# Side-chain replacements in an antibody against a bacterial ABM domain

The target is a bacterial protein containing an ABM domain. The site on it combines a helical surface, which has an exposed hydrophobic patch, with neighbouring strands rich in basic side chains.

Target sequence: MVGFEILVKIEPEKRAEFLQAFEMFKQIDRQNDSRIDLELFEEVQGPNTFLWMEHWDNGESLSSYYSNNKFISMMGAIEVLGQLIHKRSFKISKENEHA

Starting antibody Fv, heavy and light variable domains: VH: EVKLEESGGGLVQPGGSMKLSCAASGFDFGLSFMDWVRQSPEKGLEWVAEILSKSYNYAIHYAESVKGRFTVSRDDSKSSVYLQMNSLRAEDTGIYYCSGGSYNYWGQGTLVTVSA VL: QVVLTQSPGIMSASPGEKVTITCSASSSVLEMYWFQQKPGTSPKLWIYSHNILASGVPARFRGSGSGTSYSLTISRMEAEDAATYYCQQDGDDSRTFGGGTKLEIK

Folding the sequences together gives this model.
Amino acid sequence: MVGFEILVKIEPEKRAEFLQAFEMFKQIDRQNDSRIDLELFEEVQGPNTFLWMEHWDNGESLSSYYSNNKFISMMGAIEVLGQLIHKRSFKISKENEHA
Amino acid sequence: EVKLEESGGGLVQPGGSMKLSCAASGFDFGLSFMDWVRQSPEKGLEWVAEILSKSYNYAIHYAESVKGRFTVSRDDSKSSVYLQMNSLRAEDTGIYYCSGGSYNYWGQGTLVTVSA
Amino acid sequence: QVVLTQSPGIMSASPGEKVTITCSASSSVLEMYWFQQKPGTSPKLWIYSHNILASGVPARFRGSGSGTSYSLTISRMEAEDAATYYCQQDGDDSRTFGGGTKLEIK
């Protein structure tokens, strides 16, 4: 299993536009058999700071997704509406699965 | 305006120690992962270390070539990241950059020369 | 550890020429980064997620590739594009740079 995290800080006056753009992005790219989940979280004590997380079943599918025009367009929207704080791809190992 | 400024470089003998500092401003340092990257004519660009943000318990990772000799740390209240370098070798010579915001921000670098 | 091999090591291009720089990985990677560096300056993030242009990067640049084979393309060379370009993979267990490609203007 692989995934990514994207942490963004959205300009306060752009919050509604960002949430609308992200919701449209989710609806357009609803179906992919290799995507396990897609979540958007907001920091409780950091308003307008959002964590976008996705998990995918394999690295090949995730790598292809990074080339998807919808993904690229959403990254472009983030640049206009706020600031990318970090983006990180990761693999989930057997050790990381321990409870 | 984002600014990263490294300091503390200079000449040191093999086996010696040196501490580098990087002062940051103009971005949310506390949320940022911070990296040290070095550059030399012989090896080109080489990643050295990273320290993650508070939300990731300040997790630290090192390049194998420096593990056990270098220690990275950060002080979020001063928006600063540090690199303590011990047991320095000739191959540690290079320009040391700090980088943040997933490589979006880079300092100008500080030169470390390890020579007898 | 993933080894990145860039090709060519040095090249020249005339204004308006199409330029392609390649980066080959010893094993499949999740994503590729590209950096531009001019003499006397620090590296700049140029392309991330193997095909997304960093902020302020001219649209004539393109990244492409998958698996073990990646490239950076300039559709029309300009004098300001003369620089050294580095590929980098940033995975969980290793972060490695390619050896660089020095691009010169003719």
């Amino acid at each position: 299993m692989v995934g990514f995290e994207i942490l963004v800080k959205i300009e306060p006056e752009k919050r509604a536009e960002f949430l609308q753009a992200f919701e449209m992005f989710k609806q357009i790219d609803r179906q992919n058999d290799s995507r396990i989940d897609l979540e958007l979280f907001e920091e409780v004590q950091g308003p307008n700071t959002f964590l976008w997380m996705e998990h995918w079943d394999n690295g090949e599918s995730l790598s292809s997704y990074y080339s998807n025009n919808k993904f690229i367009s959403m990254m472009g929207a983030i640049e206009v509406l706020g600031q990318l704080i970090h983006k990180r791809s990761f693999k989930i190992s057997k050790e990381n699965e321990h409870a | 305006e984002v600014k990263l400024e490294e300091s503390g470089g200079g000449l040191v003998q093999p086996g010696g120690s040196m501490k580098l500092s990087c002062a940051a401003s103009g971005f949310d340092f506390g949320l940022s992962f911070m990296d040290w990257v070095r550059q030399s004519p012989e090896k080109g660009l080489e990643w050295v270390a990273e320290i993650l943000s508070k939300s990731y318990n300040y997790a630290i990772h090192y390049a194998e070539s420096v593990k056990g000799r270098f220690t990275v740390s950060r002080d979020d209240s001063k928006s600063s990241v540090y690199l303590q370098m011990n047991s320095l070798r000739a191959e540690d010579t290079g320009i040391y950059y700090c980088s943040g915001g997933s490589y979006n921000y880079w300092g100008q670098g500080t030169l470390v020369t390890v020579s007898a | 550890q993933v080894v990145l091999t860039q090709s060519p090591g040095i090249m020249s291009a005339s204004p308006g020429e199409k330029v392609t720089i390649t980066c080959s990985a010893s094993s499949s990677v999740l994503e590729m980064y590209w950096f531009q560096q001019k003499p006397g300056t620090s590296p700049k993030l140029w392309i991330y997620s193997h095909n997304i242009l960093a902020s302020g990067v001219p649209a004539r640049f393109r990244g492409s590739g998958s698996g073990t084979s990646y490239s950076l393309t300039i559709s029309r060379m300009e004098a300001e594009d003369a620089a050294t370009y580095y590929c980098q993979q940033d995975g969980d267990d290793s972060r490695t740079f390619g050896g660089g490609t020095k691009l010169e203007i003719k």

All structures and binding outcomes here come from computational prediction, and none is measured in an assay. Residues are numbered sequentially along each chain, not by an antibody numbering scheme. Each design makes one replacement in the running best and is compared with it.

## CDR-L2 and CDR-H2

The first design is light-chain N51A, in CDR-L2, where the asparagine hydrogen-bonds to target Ser67. Applied to this binder, N51A is predicted to be beneficial for binding, and it is carried forward. Alanine rests against Ser67 without the hydrogen bond, while light-chain Asp92 loses its packing with target Lys91. The bond may simply not repay the cost of stripping water from the amide.

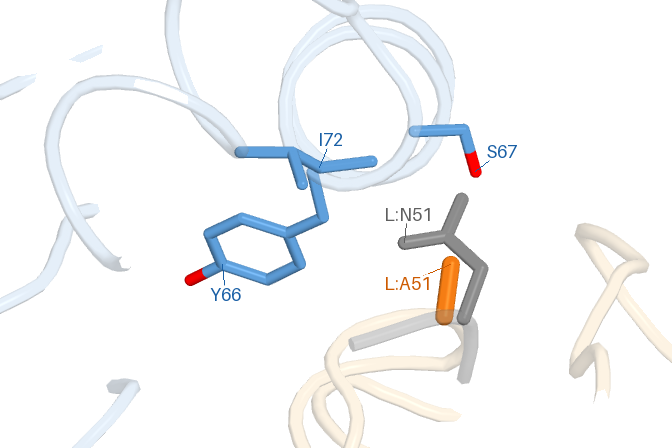
Light-chain N51A beside target Tyr66, Ser67 and Ile72, with the old side chain in gray, the new one in orange and target residues in blue. Each close-up shows one of several predicted models, with close polar atoms joined by dashes; a bond that most other predictions lack is treated as absent in the text.

Heavy-chain L52K replaces a CDR-H2 leucine that only grazes target Arg88. The variant's predicted affinity is maintained, and the running best stays as it is. Lysine puts a positive charge near the arginine, but its flexible side chain can probably turn toward solvent and limit the repulsion.

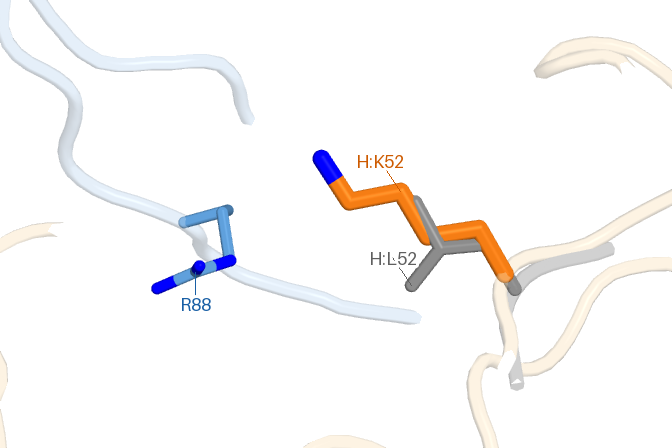
Heavy-chain L52K next to target Arg88.

Back in CDR-L2, light-chain S49P replaces a serine that sits against target Tyr66 and Lys87 and hydrogen-bonds to the lysine. This variant is a worse predicted binder than the running best and is dropped. Proline makes only faint contact with Tyr66, Phe71 and Lys87. It has no hydroxyl to offer the lysine, and its ring may also distort the loop.

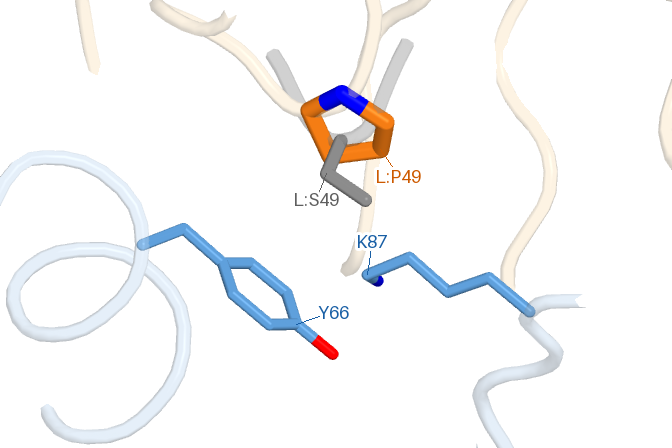
Light-chain S49P with target Tyr66 and Lys87.

Light-chain I52V shortens a CDR-L2 side chain lying on target Phe71 and Met75. Predicted affinity improves over the running best, so valine joins Ala51. It keeps both contacts and also reaches Ile72, suggesting that the smaller branched side chain seats better on this hydrophobic patch. Target Arg88 also switches its salt bridge from heavy-chain Glu50 to light-chain Asp92 and is no longer close to the like charge of light-chain Arg95, which may contribute.

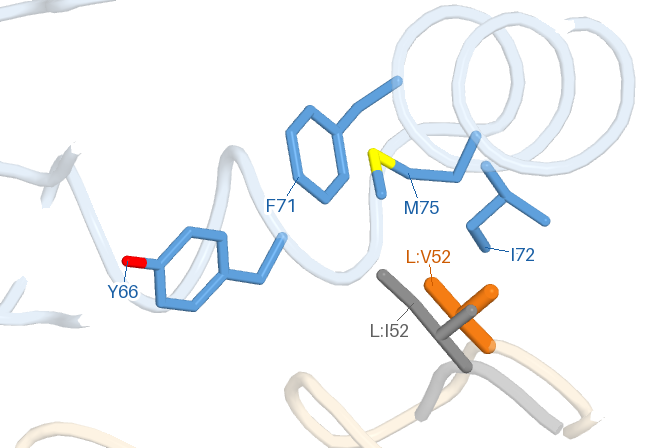
Light-chain I52V among target Tyr66, Phe71, Ile72 and Met75.

## CDR-H1 and the flanks of CDR-L2

Heavy-chain D28N neutralizes a CDR-H1 aspartate that forms a salt bridge with target Lys9. It leaves the binder's predicted hold as it was and is not kept. Asparagine finds no lasting contact, so the bridge seems to add little, as is common for ion pairs that compete with water.

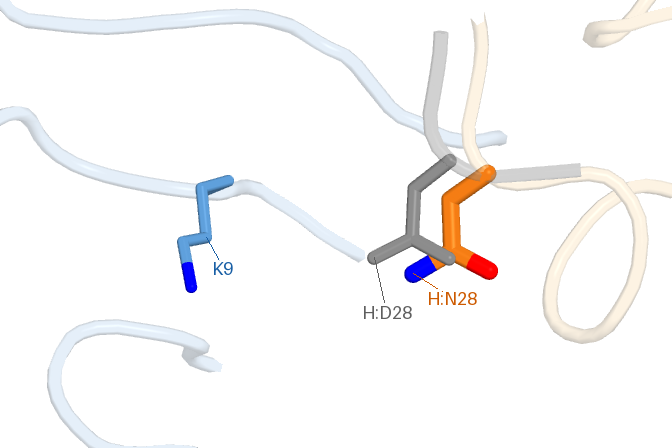
Heavy-chain D28N near target Lys9.

Light-chain S55G removes a serine at the end of CDR-L2 that, in the running best, just brushes target Glu79. Following S55G, the binder is expected to bind as strongly as before, and serine stays. Glycine brushes Glu79 too, so the hydroxyl appears dispensable.

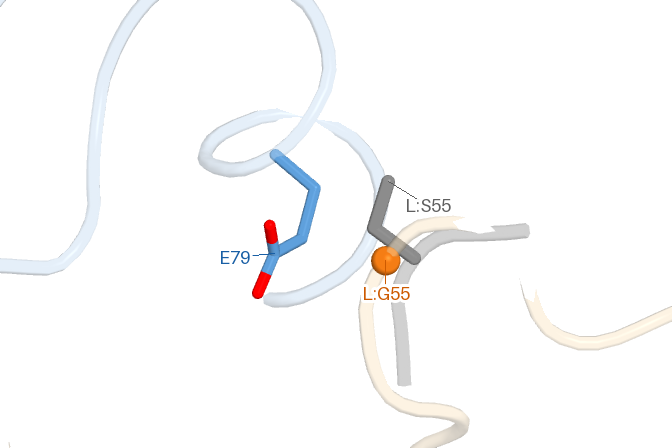
Light-chain S55G near target Glu79.

Light-chain Y48D changes the framework residue just before CDR-L2. This tyrosine lies against target Met75, Leu84 and Lys87 and hydrogen-bonds to Glu79. The replacement is predicted to be severely detrimental to binding and is discarded. Aspartate retains only a glancing contact with Leu84, and the whole pose shifts, rearranging contacts on both chains. The likely cause is that a short, charged side chain cannot replace a ring that covers hydrophobic surface and links the target's helical and strand regions.

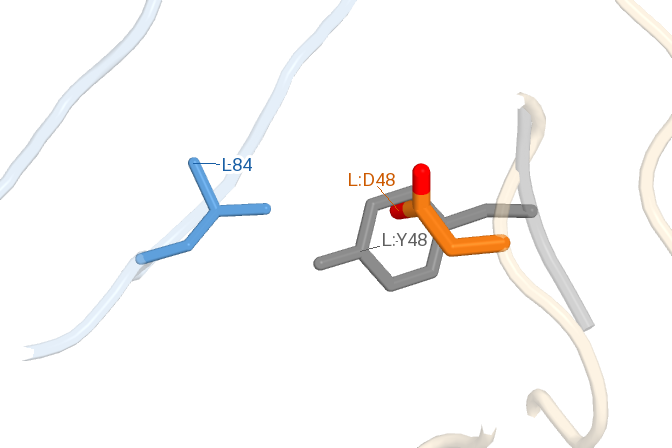
Light-chain Y48D near target Leu84, with the old binder laid onto the new pose.

## CDR-H3, CDR-L3 and the surrounding loops

In CDR-H3, heavy-chain S102D replaces a serine that hydrogen-bonds to the backbone of target Lys87. Predicted affinity is maintained, and the running best is unchanged. Aspartate keeps that bond, contacts His86 and Arg88, and forms a salt bridge with the arginine. However, Arg88 trades light-chain Asp92 for heavy-chain Glu50 and lies near light-chain Arg95 again, while light-chain Tyr48 loses its bond to target Glu79. The gains and losses may cancel.

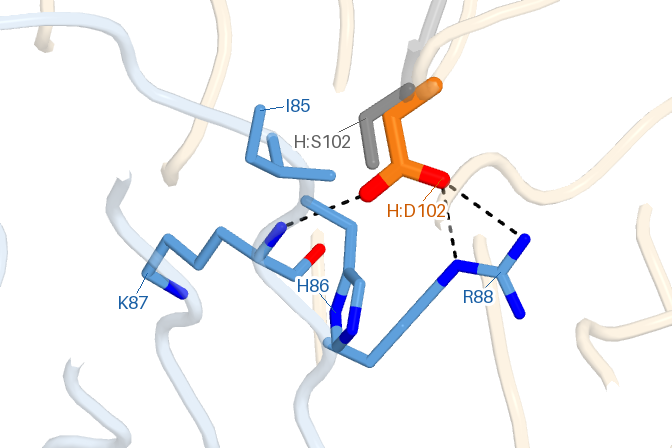
Heavy-chain S102D along target Ile85, His86, Lys87 and Arg88.

Light-chain L53I alters a CDR-L2 leucine in marginal contact with target Glu79. The variant is computed to be as good a binder as the running best and is set aside. Isoleucine makes no stable contact, and light-chain Val52 slips off target Ile72 without evident cost. Position 53 seems to lie mostly outside the interface.

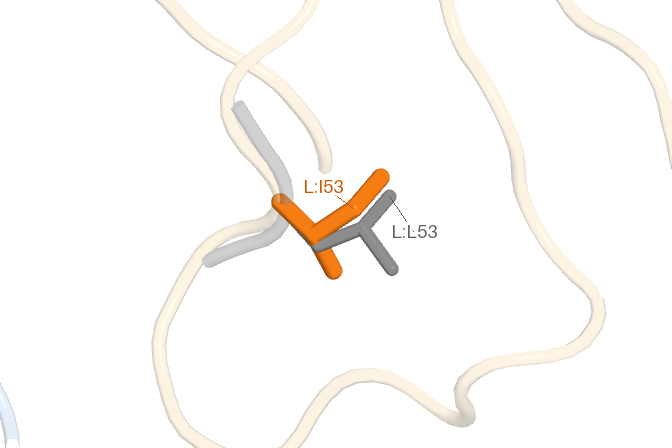
Light-chain L53I, with no target residue close enough to be drawn.

Heavy-chain S102Q returns to the serine bonded to the target's Lys87 backbone. Predicted affinity is retained, and serine stays. Glutamine preserves the bond and leans on His86, while Arg88 again moves from light-chain Asp92 to heavy-chain Glu50. Serine, aspartate and glutamine all make the backbone bond, which may explain why they are interchangeable.

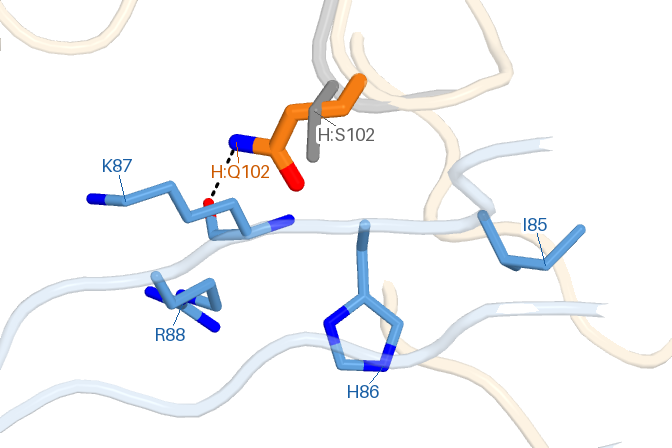
Heavy-chain S102Q along target Ile85, His86, Lys87 and Arg88.

In CDR-L3, light-chain D92G removes an aspartate that forms a salt bridge with target Arg88, rests on Phe90 and hydrogen-bonds to the Lys91 backbone. The modelled hold on the target stays as it was, and glycine is not adopted. It only skims Arg88, Ser89 and Phe90, and the heavy-chain Asp28 salt bridge also disappears. New packing of heavy-chain Leu52 on target Arg88 and light-chain Glu31 on target Tyr66 may compensate, or the aspartate's contacts may be worth less than they look.

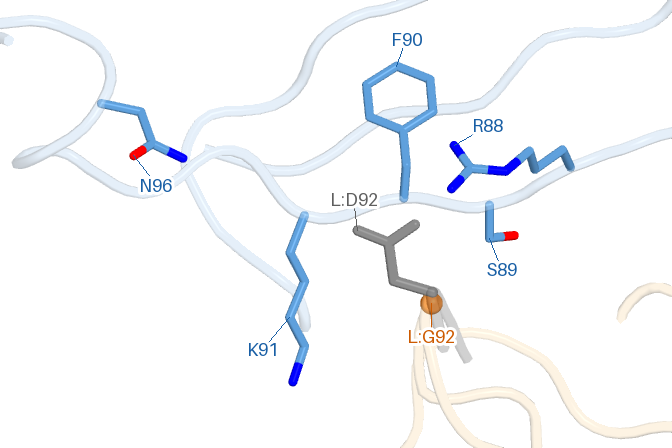
Light-chain D92G beside target Arg88, Ser89, Phe90 and Lys91.

Heavy-chain F27D replaces a CDR-H1 phenylalanine that scarcely reaches target Gln83. It is predicted to be neutral for binding and is not kept. Aspartate has no persistent contact, and a backbone hydrogen bond appears between light-chain Gly91 and target Lys91. The ring presumably does little at the interface, though it could still matter for the antibody's own fold.

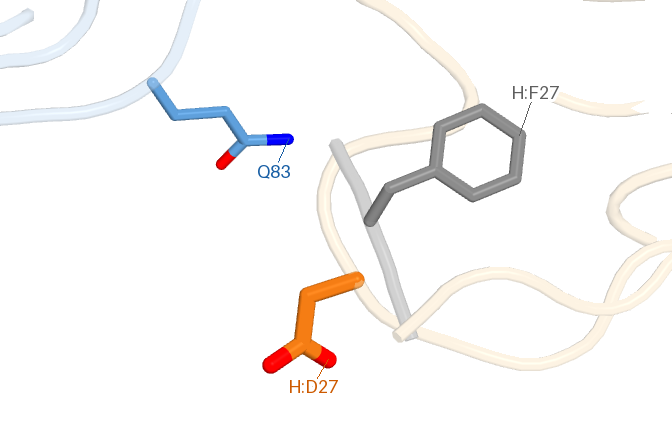
Heavy-chain F27D near target Gln83.

Light-chain L53G takes away the leucine side chain that grazes target Glu79. Computed affinity is maintained, and leucine remains. Like isoleucine, glycine forms no regular contact, supporting the idea that binding asks little of this position.

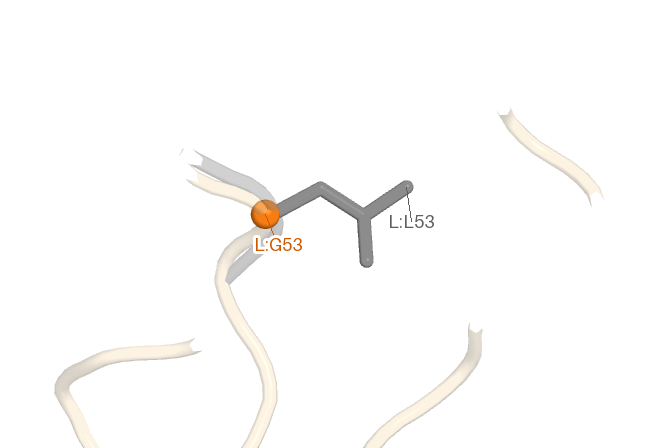
Light-chain L53G, with no target residue near enough to show.

Heavy-chain N104Q lengthens a CDR-H3 asparagine that makes only slight contact with target Leu84. The variant is a better predicted binder than the running best and is carried forward with light-chain Ala51 and Val52. Glutamine lies against Leu84 and hydrogen-bonds to its backbone, so the extra methylene probably brings the amide within reach. The bond from light-chain Gly91 to target Lys91 appears too, but it brought no predicted gain with F27D, making the local contact the likelier explanation.

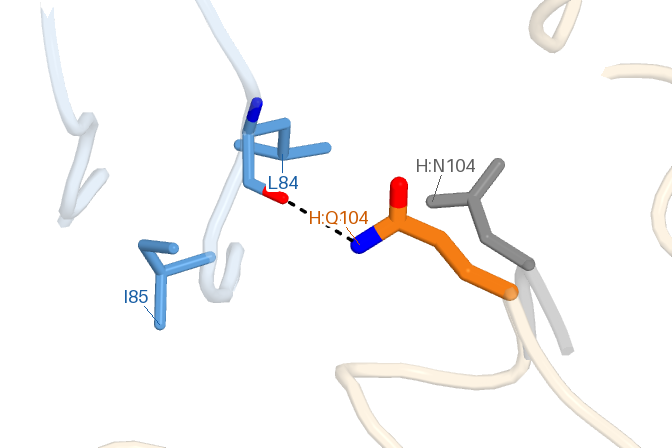
Heavy-chain N104Q beside target Leu84 and Ile85.

## CDR-L1 and CDR-H1

Light-chain S28P replaces a CDR-L1 serine with no consistent target contact. Predicted affinity is retained, and the running best stands. Proline makes no contact either, so this part of the loop apparently tolerates a stiffer backbone.

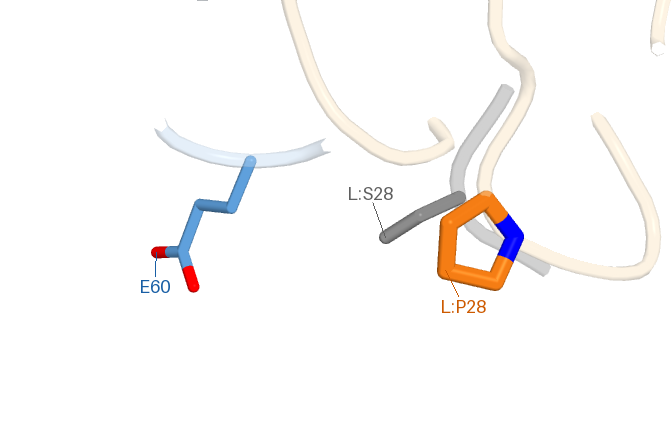
Light-chain S28P with target Glu60.

Heavy-chain S32N enlarges a CDR-H1 serine that lightly touches target Ile85. It leaves the expected hold as it was and is not adopted. Asparagine touches Ile85 just as lightly. Light-chain Asp92 and Asp93 lose their salt bridges to target Arg88 and Lys91, again suggesting that these ion pairs contribute little.

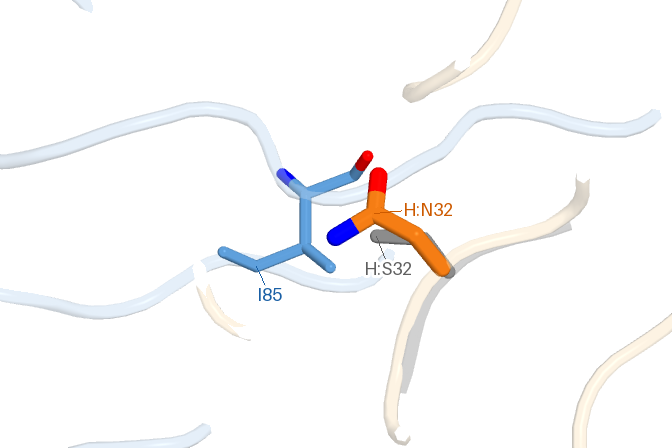
Heavy-chain S32N near target Ile85.

Heavy-chain F33M replaces a CDR-H1 ring that rests on target His86 and Arg88. Following F33M, the binder is predicted to bind as strongly as before, and phenylalanine stays. Methionine covers the same residues, so nonpolar bulk seems sufficient without aromaticity.

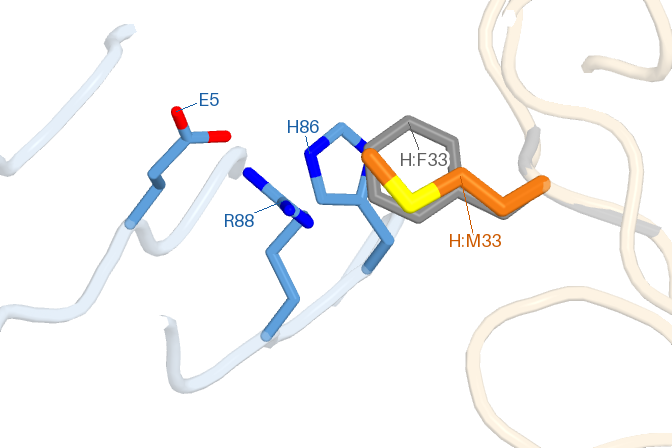
Heavy-chain F33M with target Glu5, His86 and Arg88.

## The complete interface

The best design overall combines light-chain N51A and I52V with heavy-chain N104Q. It is predicted to bind far better than the starting antibody, and its interface is modelled with confidence.

Final sequence: VH: EVKLEESGGGLVQPGGSMKLSCAASGFDFGLSFMDWVRQSPEKGLEWVAEILSKSYNYAIHYAESVKGRFTVSRDDSKSSVYLQMNSLRAEDTGIYYCSGGSYQYWGQGTLVTVSA VL: QVVLTQSPGIMSASPGEKVTITCSASSSVLEMYWFQQKPGTSPKLWIYSHAVLASGVPARFRGSGSGTSYSLTISRMEAEDAATYYCQQDGDDSRTFGGGTKLEIK

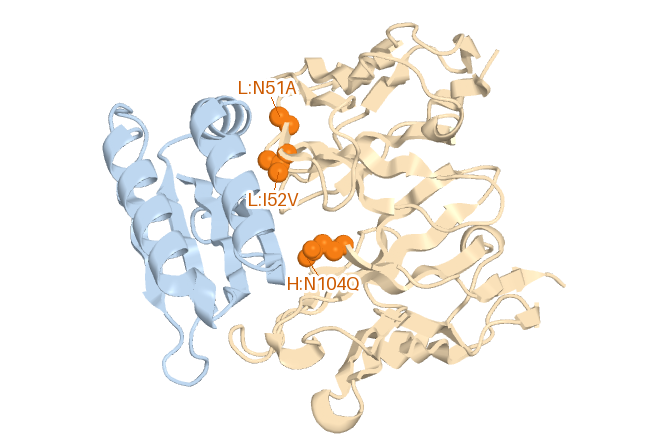
The final complex, with the target in pale blue, the binder in pale orange and side chains that differ from the start as orange spheres.

On the target's helical surface, the predictions favor close nonpolar fit. They favor tyrosine at light-chain 48 over Met75 and Leu84, alanine at light-chain 51 by Ile72, and valine at light-chain 52 on Phe71, Ile72 and Met75.

Along the target's strand, they favor polar side chains of the right length: serine at light-chain 49 for Lys87 and glutamine at heavy-chain 104 for the Leu84 backbone. Heavy-chain 102 accepts serine, aspartate or glutamine against the Lys87 backbone, and heavy-chain 33 accepts phenylalanine or methionine over His86 and Arg88. Light-chain Leu30, Glu31 and His50 and heavy-chain Leu31, Tyr56 and Tyr105 also make contacts, but their preferences are untested.

The replacements to avoid, by these predictions, are aspartate at light-chain 48 above all, and proline at light-chain 49. Adding or removing salt bridges to target Lys9, Arg88 and Lys91 makes little predicted difference, so the models favor shape fit and well-placed hydrogen bonds over extra charge.